User: The target is a Nudix hydrolase domain-containing protein from the Parcubacteria group: MVERKNCKRIVVIAAITPEKEIILEKIFRVPFKDYIIELPAGLMDIEGESEESAAKRELLEETGYAIDEMLFLDAGPFNTGLLKDELAIYLGLNARKIKEPELESSEDLTVIKVPLKNLLNFLATSRLKHDIKIPAVLAHLAARGLFI
The starting nanobody is: QVQLVESGGGLVQAGGSLRLSCAVSGRILRILQMGWFRQAPGKEREFVATIWWSDGSTLYADSVKGRFTISRDTAKNMVFLQMNSLKIEDTALYYCAVAAIIEGDDGSRLVLQAYWGQGTQVTVSS

The predicted pose of the binder on its target:
């Protein structure tokens, strides 16, 4: 079992622009020796910080986008055979870019905006692998009555 | 308790028009999106139209584009569906739905929640 020190939860952000685009990341992942398409995410590693505050902070740092209000979608484990870690998925609407990302020198990450109506086709036709949480966001939106 | 009440259904000849209304009442913080869905006998429920509450932007199923118009009254928390040039294929039970922001069970989170009306029957005759 792999366990992260001083962290109990990961926040994952489905950030949607007023133009109904989802904010994704093309990030280089050493184990895969390639870029992977992912949602913005980060560890809850600041004592006393709420999940909502962590989600806003991680989104802003990684992408430069700000959201006033985060809506909880779901939470739970994601690799029960190997990890005890859990994640929480938040929805943010009306995301707006207010600055450039604050990336560490070791990070190779590009922000991508994809119209929600094209998301499944984009993922299916990309040569890059994608995190399977991305299509799961669409299922959560549909279940909660939100159509794009 | 959140309630959606549809009205305006009925019997109409092909080529005719109807206007559906839906009112939302009950304890919600904010409406995010409202829409119309329909279900004909023996078929799955299908999307008809939605409207975003904040900016009024709309989306329509291909089968109704150009014939149906969704609109909203934000002061009354109402959504409408103007249905023109009705076809026999439009016969269905029409449901109103809302995607609403509410307080979660613990009171500390905001949650997106769907609510559905009981439906209003639209029957198009030849």
């Amino acid at each position: 079992m792999v366990e992260r020190k001083n962290c109990k939860r990961i926040v994952v952000i489905a950030a949607i622009t007023p133009e109904k685009e989802i904010i994704l990341e093309k990030i280089f992942r050493v184990p895969f020796k390639d870029y992977i398409i992912e949602l913005p995410a980060g560890l809850m590693d600041i004592e006393g910080e709420s999940e909502e505050s962590a989600a806003k902070r991680e989104l802003l740092e990684e992408t430069g986008y700000a959201i006033d209000e985060m809506l909880f979608l779901d939470a739970g484990p994601f690799n029960t055979g190997l990890l005890k870690d859990e994640l929480a998925i938040y929805l943010g609407l009306n995301a707006r870019k207010i600055k450039e990302p604050e990336l560490e020198s070791s990070e190779d990450l590009t922000v991508i905006k994809v119209p929600l109506k094209n998301l499944l086709n984009f993922l299916a036709t990309s040569r890059l692998k994608h995190d399977i949480k991305i299509p799961a966001v669409l299922a959560h939106l549909a279940a909660r009555g939100l159509f794009i | 308790q959140v309630q959606l009440v549809e009205s305006g259904g009925g019997l109409v000849q092909a080529g005719g028009s109807l206007r559906l209304s839906c009112a939302v009442s009950g304890r919600i913080l904010r409406i995010l999106q409202m829409g119309w869905f329909r279900q004909a006998p023996g078929k799955e429920r299908e999307f008809v139209a939605t409207i975003w509450w904040s900016d009024g932007s709309t989306l329509y199923a291909d089968s109704v584009k150009g014939r149906f118009t969704i609109s909203r009254d934000t002061a009354k928390n109402m959504v409408f569906l103007q249905m023109n040039s009705l076809k026999i294929e439009d016969t269905a039970l029409y449901y109103c739905a809302v995607a609403a922001i509410i307080e979660g069970d613990d009171g500390s989170r905001l949650v997106l929640q769907a609510y559905w009306g009981q439906g209003t029957q639209v029957t198009v005759s030849s």
Where do they meet?

Model: The site spans the target's strand residues E69, L71, F72 and L93 and its C-terminal stretch, R144 to I148. It is largely hydrophobic, with K20, E51 and E69 offering salt bridges. The binder uses all three CDRs, plus framework residues F37 and F47. Numbering is sequential along each chain. All structures and binding effects here are computed, not measured.

User: What does a step with R30→F and R109→Y do?

Model: The modelled interaction gets much weaker. Binder R30 in CDR1 pairs with target E69, and R109 in CDR3 pairs with target E51 while resting on F72. Aromatic rings cannot form those salt bridges, a plausible cost, though the variant has no reliable placement to inspect.

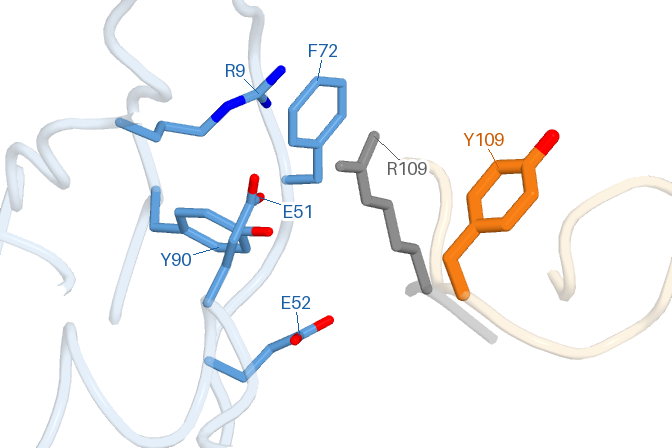
R109→Y overlaid on the parent pose, with the old side chain gray, the new one orange, and target R9, E51, E52, F72 and Y90 blue. Only one of the repeated predictions is pictured each time, with dashes for its possible hydrogen bonds; the discussion ignores those that don't recur across predictions.

User: What about S57→Y with L112→E?

Model: They are predicted to impair binding severely. Binder S57 in CDR2 has no steady contact, whereas L112 in CDR3 lies against target R144 and L146. No dependable pose emerges, but glutamate may be poorly suited to that nonpolar packing, even beside an arginine.

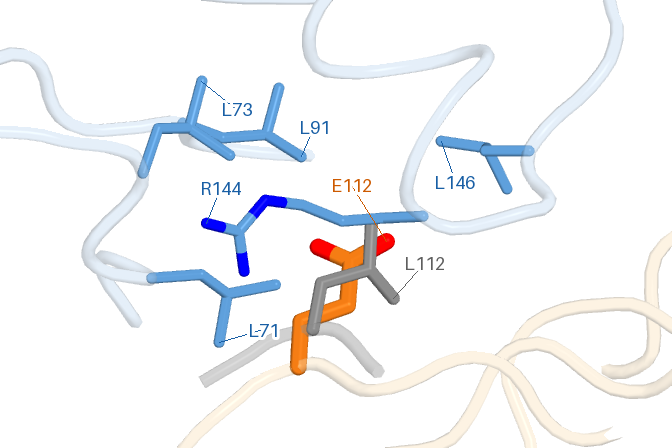
L112→E overlaid on the parent pose, near target L71, R144 and L146.

User: And I101→A, L112→Q and A114→E?

Model: This step greatly weakens the modelled interaction. In the parent sequence, these CDR3 residues cover target L71, R144 and L146. Shrinking one and making two polar probably erodes that packing, although the new contacts are uncertain.

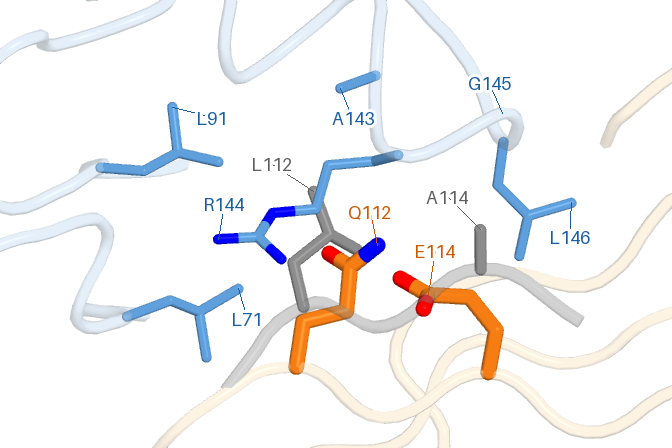
L112→Q and A114→E beside target L71, R144, G145 and L146.

User: How do Q33→I and R109→F fare?

Model: Predicted binding gets weaker. Binder Q33 in CDR1 hydrogen-bonds to the backbone of target F147, which an isoleucine side chain cannot do, and phenylalanine cannot pair with target E51. Either loss could matter, and the variant's position is unresolved.

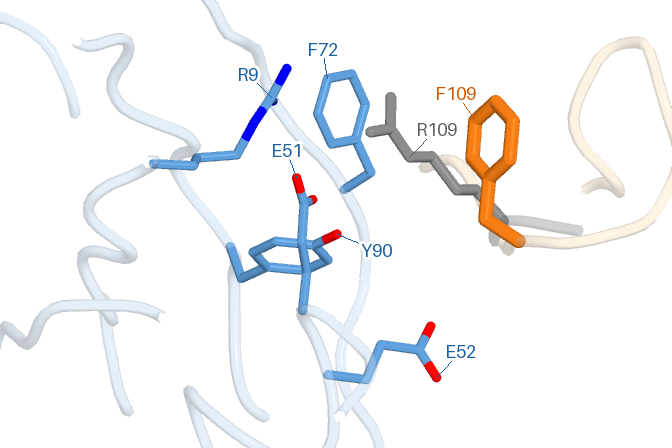
R109→F near target R9, E51 and F72.

User: What happens with A99→P, I101→M and A114→Y?

Model: The modelled interaction becomes far weaker. Binder A99 in CDR3 sits against target G145 and L146, I101 against L71, and A114 against R144. Larger or reshaped side chains may disturb this fit, but without a trustworthy pose none can be singled out.

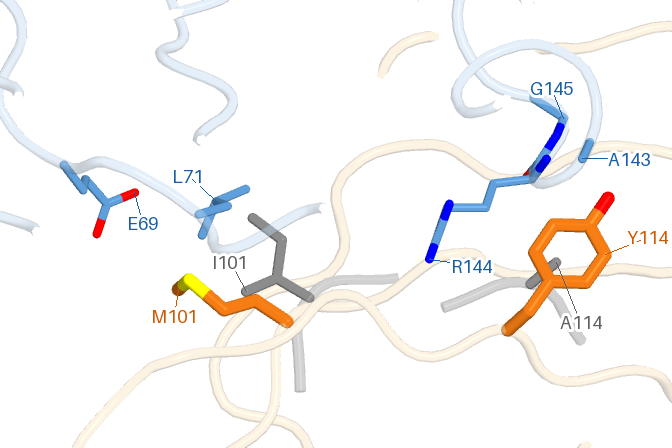
A114→Y and I101→M near target E69, L71, R144 and G145.

User: And A99→H alone?

Model: It is predicted to impair binding sharply. The variant finds no settled placement. A likely reason is that the space alanine occupies against target G145 and L146 cannot hold a bulky, polar ring.

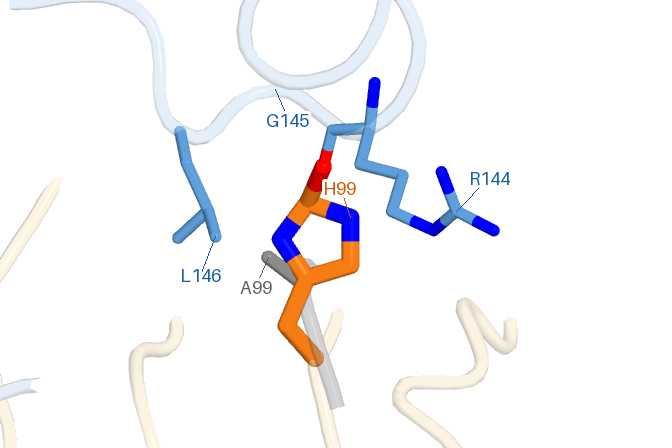
A99→H beside target R144, G145 and L146.

User: What does R109→K do?

Model: The modelled interaction gets stronger, and this becomes the parent sequence. Arginine pairs with target E51 but also lies near the positively charged target R9. Lysine keeps the contact with F72 and shows neither charge interaction, so relief from repulsion may outweigh the lost salt bridge.

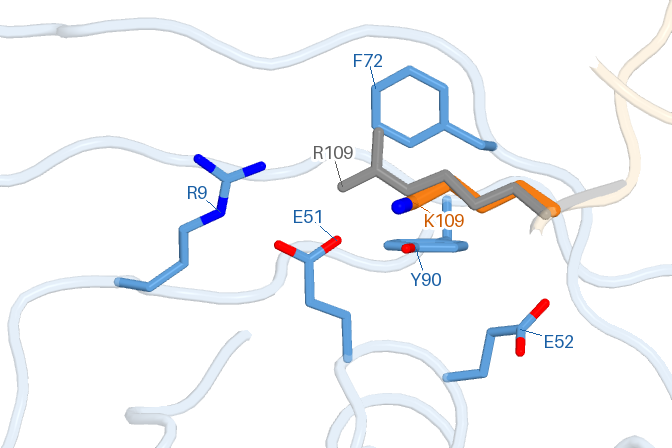
R109→K near target R9, E51 and F72.

User: How about I101→V, L112→I and A114→P?

Model: Together they are predicted to improve binding, and all three join the parent sequence. Binder V101 still meets target L71, and P114 still meets R144. I112 trades target L146 for L71 while keeping its packing and backbone hydrogen bond with R144. Elsewhere, binder W52 reaches target I148, and K109 forms a salt bridge with E51. These nonpolar replacements may refine the fit, with proline perhaps steadying the loop, but their contributions cannot be separated.

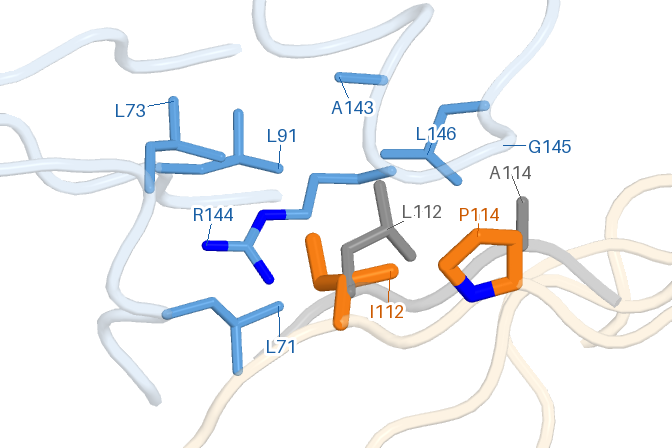
L112→I and A114→P beside target L71, R144, G145 and L146.

User: What comes of T50→Y and L110→T?

Model: Predicted binding is much weaker. Binder T50 in CDR2 only grazes target F147, while L110 in CDR3 lies on target E69 and L71 and shares a backbone hydrogen bond with F72. The new arrangement is uncertain: tyrosine may crowd F147, and threonine may offer too little hydrophobic surface.

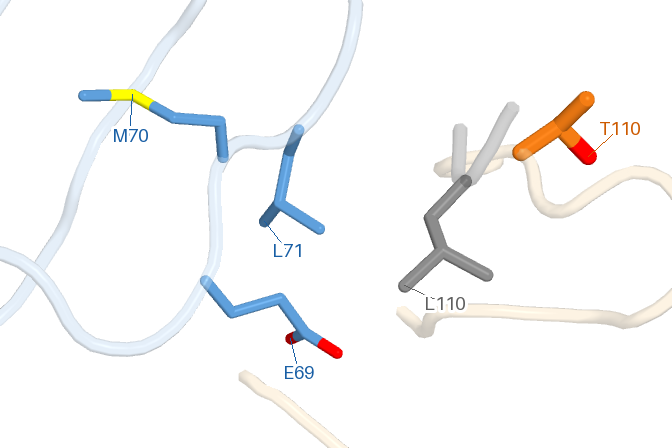
L110→T overlaid on the parent pose, near target E69, M70 and L71.

User: And A99→G, K109→P and P114→D?

Model: They weaken the modelled interaction greatly, leaving no convincing pose. The parent residues touch target L146, E51 and F72, and R144, respectively. Glycine removes a packing methyl group, proline removes the charge paired with E51, and aspartate replaces a nonpolar ring. Any of these might contribute.

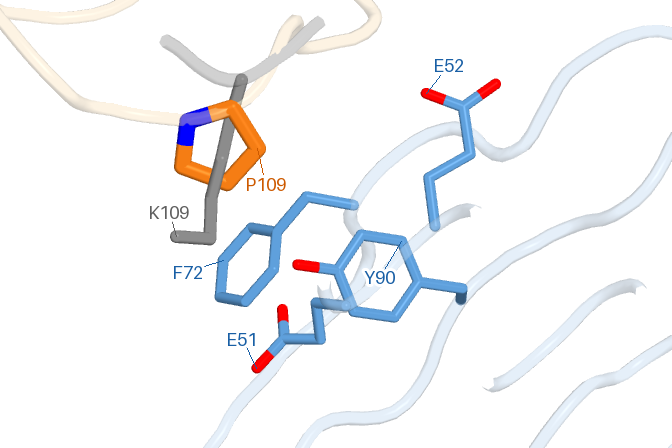
K109→P near target E51, E52, F72 and Y90.

User: What about A99→P by itself?

Model: Predicted binding is essentially unchanged, so the parent sequence keeps alanine. Proline retains target L146 and adds G145, and binder W52 gains target L93. However, binder Q33 loses its packing on F147, and I112 its hydrogen bond to R144. These shifts may cancel, suggesting that proline alone does not explain the earlier triple mutation's loss, though the parent differs.

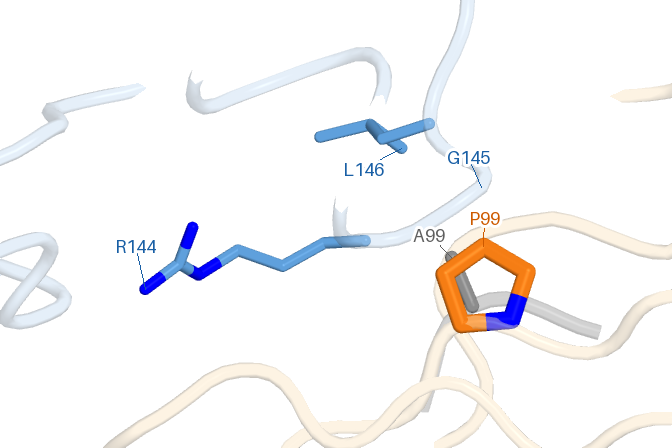
A99→P beside target R144, G145 and L146.

User: How does L110→D fare?

Model: The modelled interaction gets far weaker. Aspartate merely brushes target F72, losing the backbone hydrogen bond and leucine's contacts with E69 and L71. Binder L32 also loses target L93, and V111 loses F72. A short acid probably suits neither hydrophobic L71 nor negative E69, unsettling neighbouring contacts too.

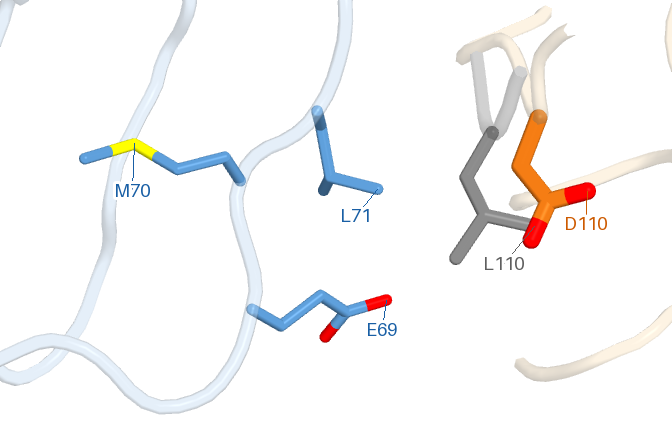
L110→D near target E69, M70 and L71.

User: What do D55→R, A99→L and S108→R do?

Model: They are predicted to impair binding heavily. Binder D55 in CDR2 pairs with target K20, so arginine could turn attraction into repulsion. Leucine may be too large against target L146, while S108 in CDR3 hardly reaches target E52. With no reliable pose, these remain inferences.

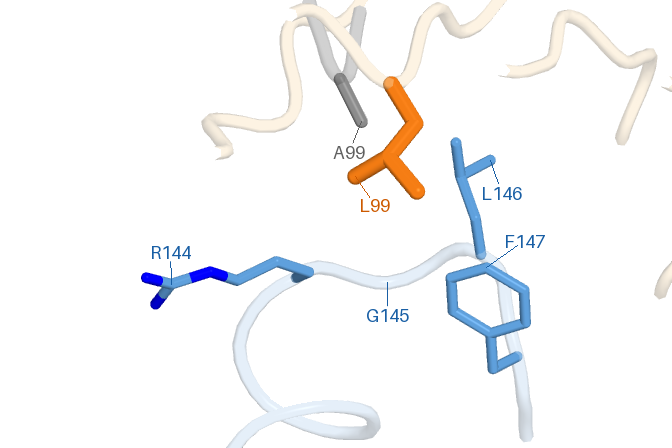
A99→L beside target R144, G145, L146 and F147.

User: And L32→I with D55→E?

Model: This pair strengthens the modelled interaction and enters the parent sequence. Binder I32 in CDR1 keeps target L93 and L146, and E55 keeps the salt bridge with K20. Binder S54 gains a hydrogen bond to target N94, and P114 now touches G145. Altered branching and a longer acid may seat the binder better, but neither mutation is isolated.

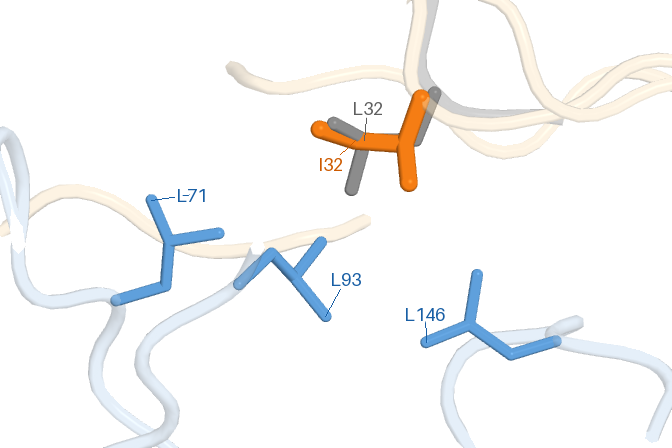
L32→I near target L71, L93 and L146.

User: What about I112→V and Q113→W?

Model: Predicted binding becomes much weaker. Binder I112 rests on target L71 and R144, while its CDR3 neighbour Q113 only skims R144. Valine may underfill the space or tryptophan may intrude, but the placement is too uncertain to tell.

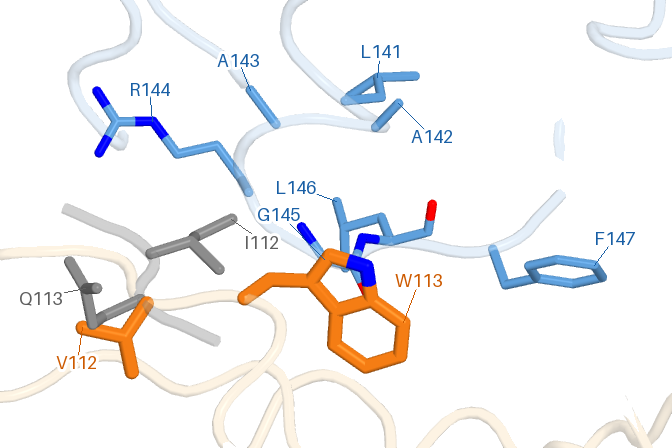
I112→V and Q113→W overlaid on the parent pose, near target A143, R144, G145 and L146.

User: Which design is best overall?

Model: The one carrying L32→I, D55→E, I101→V, R109→K, L112→I and A114→P. Its interface is confidently modelled, and its predicted interaction is far stronger than at the start: QVQLVESGGGLVQAGGSLRLSCAVSGRILRIIQMGWFRQAPGKEREFVATIWWSEGSTLYADSVKGRFTISRDTAKNMVFLQMNSLKIEDTALYYCAVAAVIEGDDGSKLVIQPYWGQGTQVTVSS

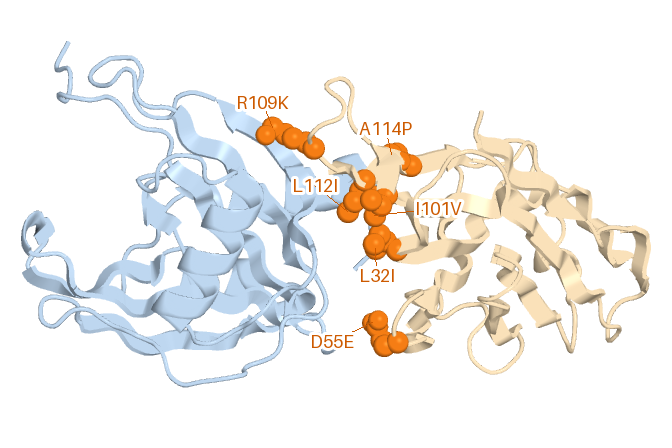
The whole final complex, with the target pale blue, the binder pale orange and the mutated side chains as orange spheres.

User: What does this target want from a binder?

Model: The predictions favor a closely fitted hydrophobic surface. Binder V101, L110 and I112 cover target L71, I32 meets L93 and L146, and P114 lies against R144 and G145. Aromatic F37, F47 and W52 hold the target's tail, although no step tests them. Binder Q33 and L110 add hydrogen bonds to the target backbone.

Around this, the favored design matches charges: binder R30 with target E69, E55 with K20, and K109 with E51, lysine being preferred to arginine near target R9. Position 99 appears to need something compact, such as alanine or proline.

The clearest things to avoid are aspartate at 110 and histidine at 99. Combined mutations also argue, less directly, against polar residues at 112, acidic or bulky ones at 114, and removing or reversing the paired charges. Every predicted gain comes from changing side-chain shape while keeping its chemical character.